# An antibody Fv against molybdopterin converting factor subunit 1

The target was bacterial molybdopterin converting factor subunit 1.

Target sequence: MIRIIFFAQLRESLGVGEIQWPLNQIETLESVISELQSQSEIWRRALSNQNLLMSINKEFAKPDSKVKPGDEVAFFPPVTGG

Starting heavy (H:) and light (L:) chains, each numbered sequentially: VH: EVQLQQSGPELVQPGASVKISCKTSGYDFTKYRMHWVKQSHGKSLEWIGGIKTRTGETSYKQSFKDKATLTVDKSSSTAYMELNSLTSEDSAVYYCATIGLAYWGQGTLVTVSA VL: DILLTQSPAILSVSPGERVSFSCRASQSIEVYLHWFQQRINGSPRLLIEYASLSLSGIPSRFSGSGSGTDFTLTINSVESEDIADYYCQQTYDTPSTFGSGTKLEIK

Here is the predicted structure of the unmutated complex.
């Protein structure tokens, strides 16, 4: 199991702030995102932003980052840049 | 945009098999599960099963486990469902759908003649 | 399997009226309830996900509510194009299941 947290407008779009997600082996964060998106159109759209920010255990992460059981994953909407 | 185009109607004899295709376009085929749904006689919908398009991993409703076989061809972005040992109970419209059930094919009518 | 009971089987209303469709689950499914429209000779069309979240492009007259076992789809002011069958679906537990549908007729 991993804990997945959604902040700000992601939380509002999805209707949830966090979930417990089954994970029995090490996977990429991209694989986790793909499975989340496969649940529904609401999930697909919420997680499809090219500028989506993500963390594992409160540290910056990328789609190819590894996630293991017990990890905490967070997703943030993009920050405006200049 | 997202489009699912199914193969045409089938009229078949009892005991035969059919293979229905679902060709996709407008999205990354390998990112999302494909689902198949049966609708008998213009009535309610019944989930048959689904397939992870990236890996080929399948899941089936128990009643369809020995009836349906789901496969994919990643190179053509096409999903398939084969129905075997057809009886009159299998006469229905069959749909493919993806991204949950947000996007649907047009349906394939299968008629099993007596 | 989780049974979804839709009532009534047929709703007959005049244009402009408010109409509500009922879907009841045989056990709590939290908010894992989705609503579909199917016009004659058409494929199902997803209207509402997770009880109350409308998909893009769905007319604002459609809304969903409920959680647990009792769910409602509402059309605020029915239009002639809304003539269709309406189905609920649960994705709380495997296998996913559908209700038997409610037919909307417009007089």
């Amino acid at each position: 199991m991993i804990r997945i947290i959604f902040f700000a407008q992601l939380r509002e779009s999805l209707g949830v702030g966090e979930i417990q997600w089954p994970l029995n082996q090490i996977e990429t964060l991209e694989s986790v995102i793909s499975e989340l998106q496969s649940q529904s159109e609401i999930w697909r759209r919420a997680l499809s932003n090219q500028n989506l920010l993500m963390s594992i255990n409160k540290e910056f992460a990328k789609p190819d980052s590894k996630v293991k059981p017990g990890d905490e994953v967070a997703f943030f909407p993009p920050v405006t840049g200049g | 945009e997202v489009q699912l185009q199914q193969s045409g109607p089938e009229l078949v004899q009892p005991g035969a098999s059919v293979k229905i295709s679902c060709k996709t376009s407008g999205y990354d085929f390998t990112k999302y599960r494909m689902h198949w749904v049966k609708q008998s006689h213009g009535k309610s919908l019944e989930w048959i099963g689904g397939i992870k398009t990236r890996t080929g991993e399948t899941s089936y409703k128990q009643s369809f486990k020995d009836k349906a076989t789901l496969t994919v061809d990643k190179s053509s972005s096409t999903a398939y469902m084969e129905l075997n040992s057809l009886t009159s109970e299998d006469s229905a419209v069959y749909y493919c759908a993806t991204i949950g059930l947000a996007y649907w094919g047009q349906g394939t009518l299968v008629t099993v003649s007596a | 399997d989780i049974l979804l009971t839709q009532s009534p089987a047929i709703l007959s209303v005049s244009p402009g009226e408010r109409v509500s469709f009922s879907c009841r689950a045989s056990q709590s499914i939290e908010v894992y309830l989705h609503w579909f429209q199917q016009r004659i000779n058409g494929s199902p069309r997803l209207l509402i996900e997770y009880a109350s979240l409308s998909l893009s492009g769905i007319p604002s007259r459609f809304s969903g509510s409920g959680s647990g076992t009792d769910f409602t789809l509402t059309i605020n002011s029915v239009e002639s194009e809304d003539i269709a069958d309406y189905y609920c679906q649960q994705t709380y537990d495997t296998p996913s299941t559908f209700g038997s549908g409610t037919k909307l007729e417009i007089k």

Every structure and effect described here was predicted by computer rather than measured.

## The rim of the interface

We began with H:R54L in CDR-H2, where the arginine grazed target S31 and S34. Predicted binding was reduced. The model could not place the variant reliably; perhaps leucine suited this polar edge poorly.

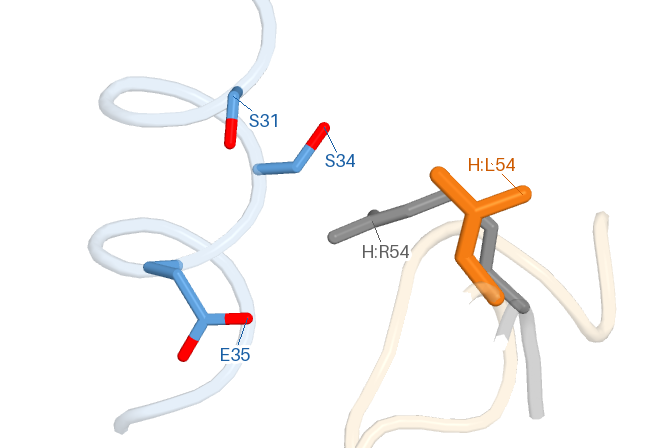
H:R54L near target S31, S34 and E35, with the old side chain gray, the new one orange and the target blue. These views use one predicted model apiece and draw its polar contacts as dashes; the discussion ignores those that don't recur across predictions.

The next design paired H:R54T with H:I99L, replacing an isoleucine that lay against target E41 and R44. It came out behind the starting parent in the prediction. Its pose was uncertain, and neither substitution could be blamed separately.

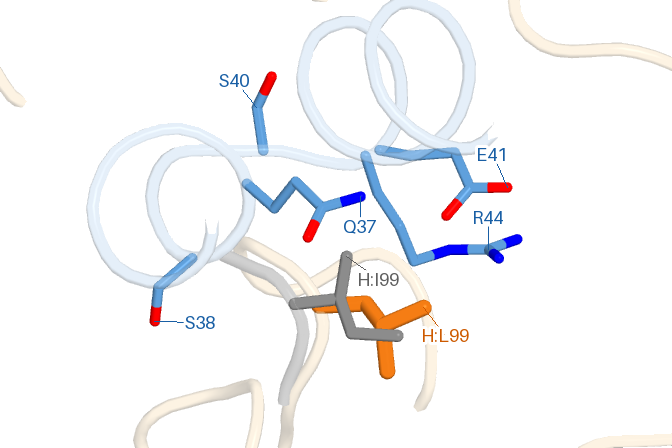
H:I99L laid onto the parent's pose, near target S38, E41 and R44.

In CDR-L2, L:L53M replaced a leucine resting on target I42. Predicted affinity was higher, and this became the parent. Methionine kept the same hydrophobic partner, so the contacts did not explain the gain.

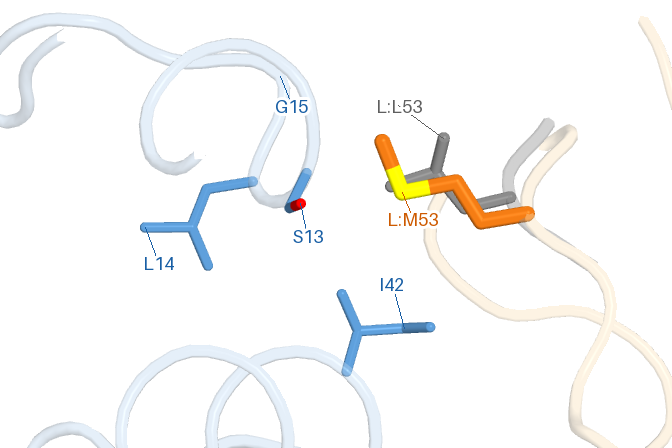
L:L53M beside target S13, L14 and I42.

## The light-chain aromatics and the target's helical face

L:Y32F removed the hydroxyl from a CDR-L1 tyrosine with no lasting target contact. Predicted binding was greatly reduced. No dependable pose emerged, and the contacts offered no reason.

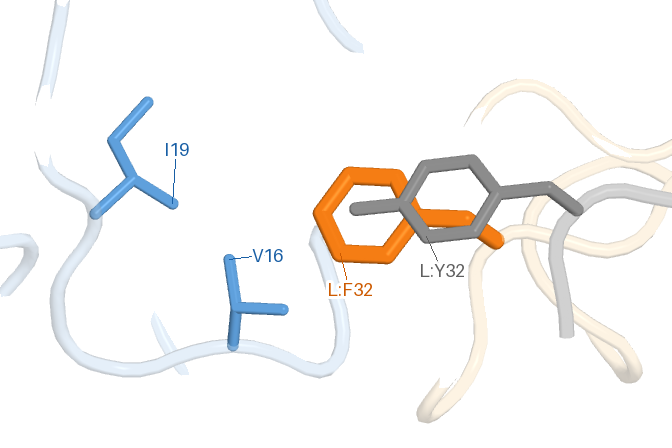
L:Y32F near target V16 and I19.

Then came H:K52H, L:Y50H and L:S56D together. The lysine had touched target E35, the tyrosine had rested on S40 and hydrogen-bonded to W43, and the serine had brushed R45. This design fell far behind in the prediction, with its placement unresolved. Losing positive charge beside target E35 was one possible cause.

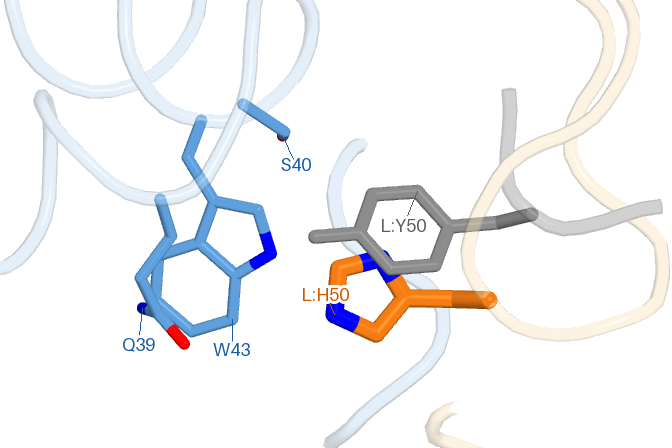
L:Y50H beside target Q39, S40 and W43.

L:Y50M replaced that same tyrosine, alongside H:R33K. The arginine had formed a salt bridge with target E35 and a backbone hydrogen bond with S38. Predicted affinity was much lower. With both sites altered and no trustworthy pose, the cause stayed open.

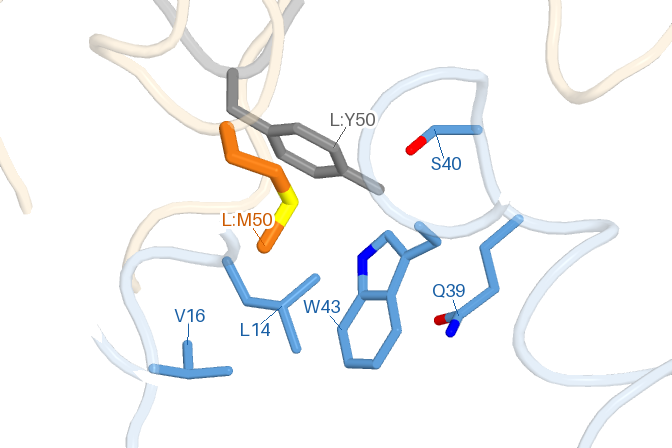
L:Y50M near target L14, S40 and W43.

What about H:R33K alone, changing only that partner of target E35? It was predicted to destabilize the complex, and the pose was uncertain. Lysine keeps the charge but is shorter, which may have mattered in this parent.

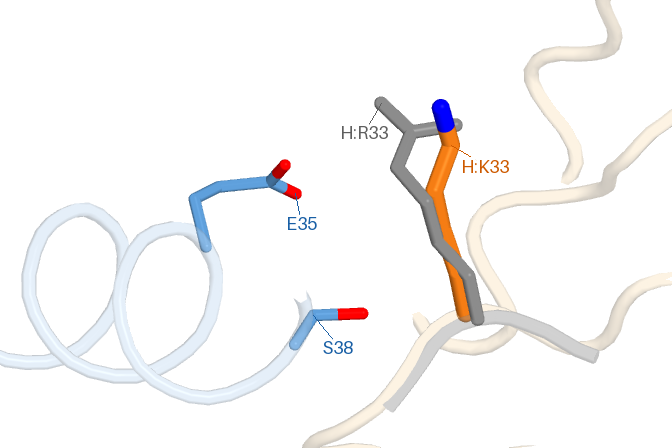
H:R33K beside target E35 and S38.

Next door in CDR-H1, H:Y32N replaced a ring lying across target Q37, S38 and R44. Predicted binding dropped sharply. The model found no convincing placement, suggesting that this parent relied on the ring's broad surface.

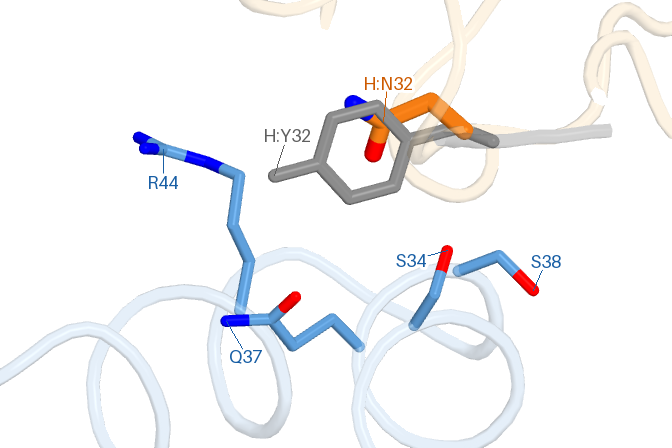
H:Y32N near target Q37, S38 and R44.

H:R33K, at the salt bridge to target E35, was then combined with L:T91N, at a CDR-L3 position without a stable contact. The pair came out far behind in the prediction. The pose remained doubtful, leaving no contacts to interpret.

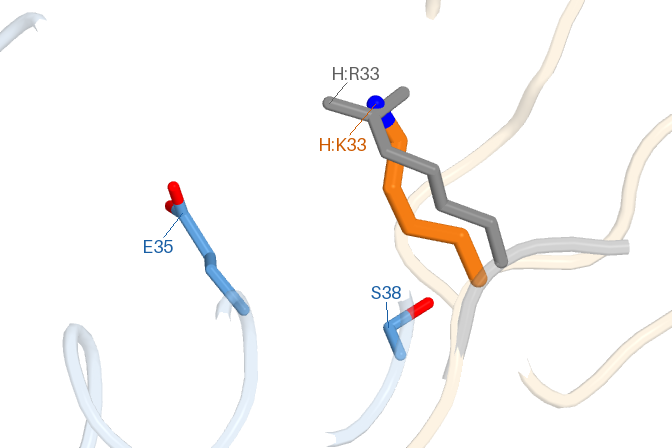
H:R33K facing target E35 and S38.

Now L:Y32F and L:Y50M came together, changing one tyrosine with no regular partner and another touching target S40 and W43. Predicted binding was improved, giving a new parent. Both L:F32 and L:M50 settled against target W43, while L:M53 reached S13 and L:L55 lost E41. L:Y32F had lost ground alone, so the methionine may have made room for the ring to reach the tryptophan.

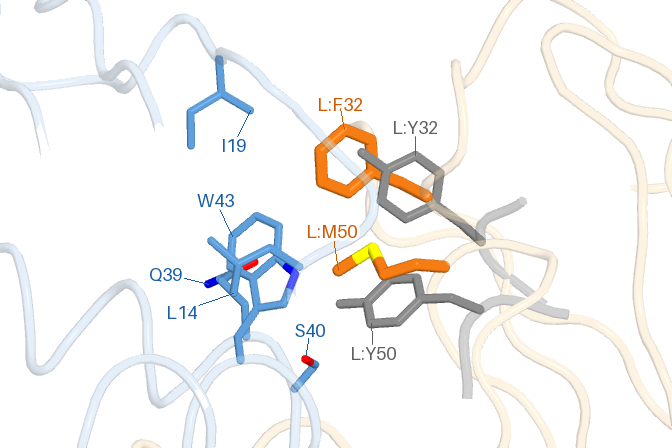
L:Y50M and L:Y32F around target I19, S40 and W43.

The following design combined H:Y32I, H:K52R and L:F32Y, whose old residues touched target Q37/S38/R44, E35 and W43, respectively. Predicted affinity was lower. H:I32 kept the tyrosine's partners and H:R52 gained a salt bridge to target E35, but both L:Y32 and L:M50 were off W43. Losing that hydrophobic contact plausibly outweighed the new charge pair.

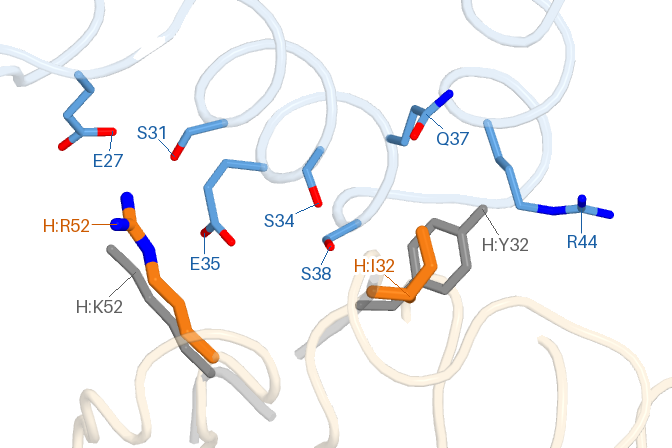
H:Y32I and H:K52R near target E35, Q37, S38 and R44.

## The patches around target I42, E41 and Q39

L:M53L restored leucine where methionine had been touching target S13 and I42. This came out ahead in the prediction and was carried forward. Leucine kept I42 and traded S13 for the more hydrophobic L14. The preference here had reversed, presumably because the surrounding residues had changed.

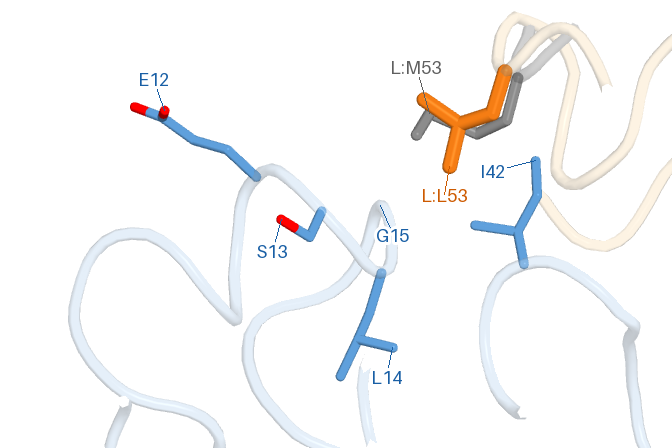
L:M53L beside target S13, L14 and I42.

H:I99Y and L:S54G replaced the CDR-H3 isoleucine against target E41 and R44 and a serine skimming I42. They were predicted to destabilize the complex severely. The pose shifted, neither new residue held a contact, and H:A102 and H:Y103 lost target E41. The tyrosine may have been too bulky, although glycine could also have loosened CDR-L2.

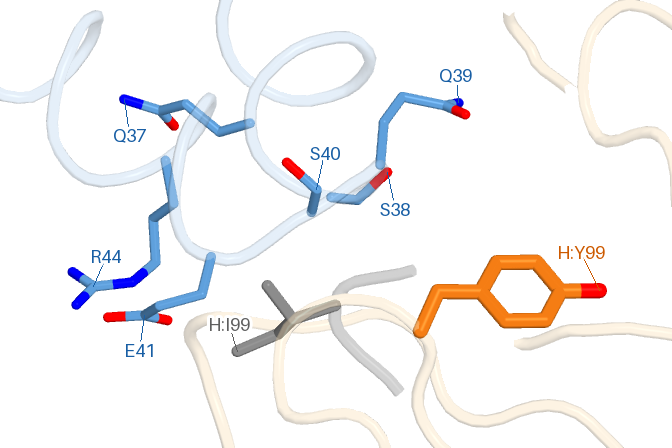
H:I99Y near target S38, E41 and R44.

Next, H:Y32N, H:R33K and L:T91N were combined. The tyrosine had covered target Q37, S38 and R44, the arginine had engaged E35 and S38, and the threonine had no persistent partner. Predicted binding was improved, and all three entered the parent.

H:N32 only grazed target R44, and H:K33 kept the E35 salt bridge. L:N91 hydrogen-bonded to target Q39, including its backbone, while L:E30 reached I19 and Q20 and L:V31 reached V16. Each substitution had appeared in a losing design earlier. Perhaps the remodelled light chain now carried more of the interface, making the heavy-chain ring dispensable.

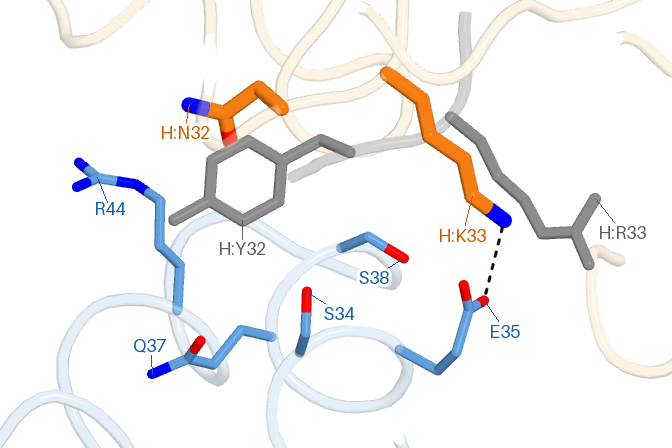
H:R33K and H:Y32N near target E35, S38 and R44.

## The target's strand and the surrounding loops

L:F32D and L:Y92D replaced a ring nestled among target I19, W21, Q39 and W43, and a tyrosine hydrogen-bonded to the Q20 backbone. Predicted affinity was far lower, with no reliable pose. Burying a carboxylate among mostly hydrophobic residues was probably costly, though the two effects were not separated.

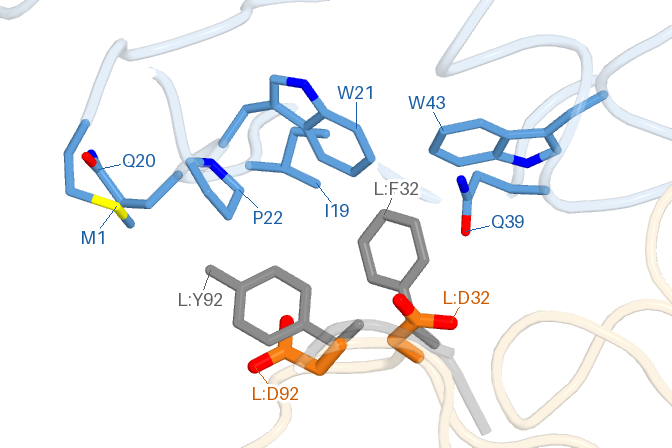
L:F32D and L:Y92D laid onto the parent's pose, near target I19, Q20, W21 and W43.

H:K33R and L:M50Y restored two starting residues, replacing the lysine at target E35 and S38 and the methionine against Q39, S40 and W43. The design came out far behind in the prediction. Its placement was unclear; the larger side chains may no longer have fitted the rearranged interface.

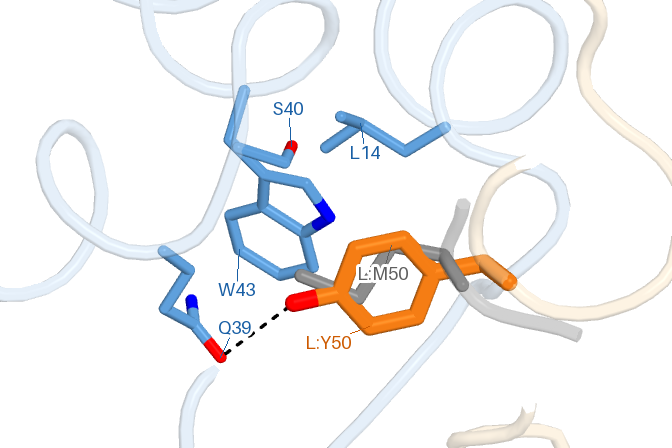
L:M50Y beside target Q39, S40 and W43.

L:I29V and L:D93G changed CDR-L1 and CDR-L3 residues that had no consistent target contact. They were predicted to stabilize the complex, and this became the parent. Neither new residue gained a contact, so any explanation, such as altered loop shape, remained speculative.

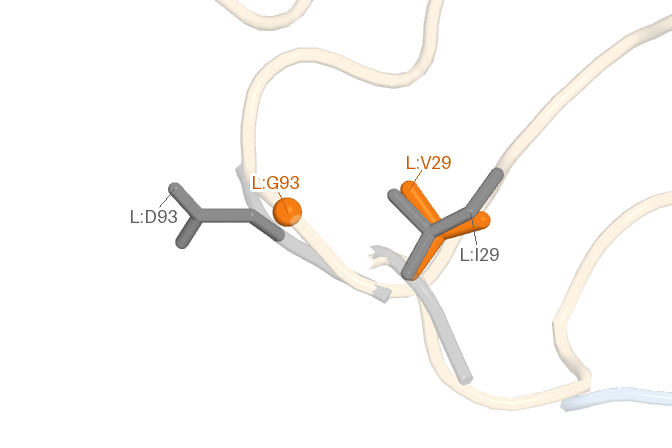
L:I29V and L:D93G, with no target residue close enough to draw.

H:G100H, L:E49T and L:N91T changed three hydrogen-bonding positions. The glycine had paired backbone to backbone with target S38, the framework glutamate had bonded to S40 and the E41 and I42 backbone, and the asparagine had held Q39. Predicted binding was drastically reduced, and no credible pose remained. Crowding at the glycine or loss of those polar bonds could each have contributed.

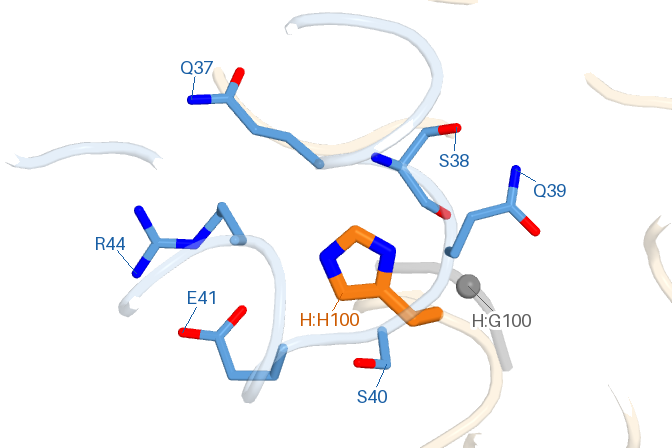
H:G100H near target S38, Q39 and E41.

## The whole interface

The best design was the one that added L:I29V and L:D93G, and it also carried H:Y32N, H:R33K, L:Y32F, L:Y50M and L:T91N. It came out far ahead of the start in the prediction, with a confidently modelled interface.

Its sequence was: VH: EVQLQQSGPELVQPGASVKISCKTSGYDFTKNKMHWVKQSHGKSLEWIGGIKTRTGETSYKQSFKDKATLTVDKSSSTAYMELNSLTSEDSAVYYCATIGLAYWGQGTLVTVSA VL: DILLTQSPAILSVSPGERVSFSCRASQSVEVFLHWFQQRINGSPRLLIEMASLSLSGIPSRFSGSGSGTDFTLTINSVESEDIADYYCQQNYGTPSTFGSGTKLEIK

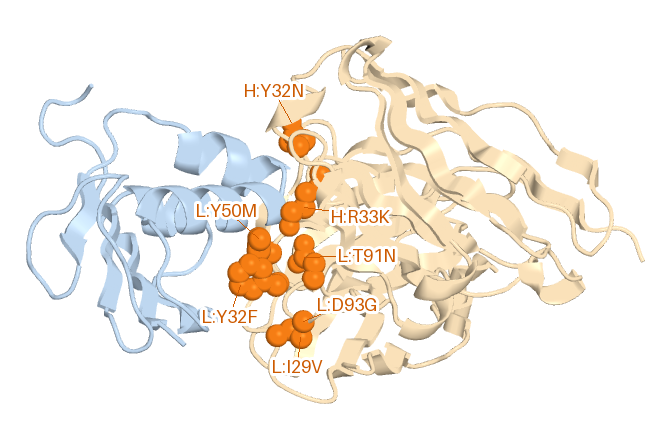
The final complex, with the target pale blue, the binder pale orange and side chains that differ from the start as orange spheres.

So what did this target want? The predictions favored hydrophobic cover for target W43, supplied by L:F32 and flexible L:M50 together, with L:L53 against L14 and I42. They favored positive charge at target E35, from H:K33 and H:K52. The best model also held a polar network: H:G100 at the S38 backbone, L:N91 at Q39, L:E49 along S40 to I42, and H:Y103 at E41, beside aliphatic H:I99. L:E30 and L:Y92 bonded to the target's Q20 backbone.

The predictions disfavored designs with aspartates in place of L:F32 and L:Y92, rings at H:I99 or H:G100, or a shortened L:E49, although all were tested in combinations. Above all, they favored side chains that suited their neighbors: several substitutions that lost ground in one parent belonged to the best design in the end.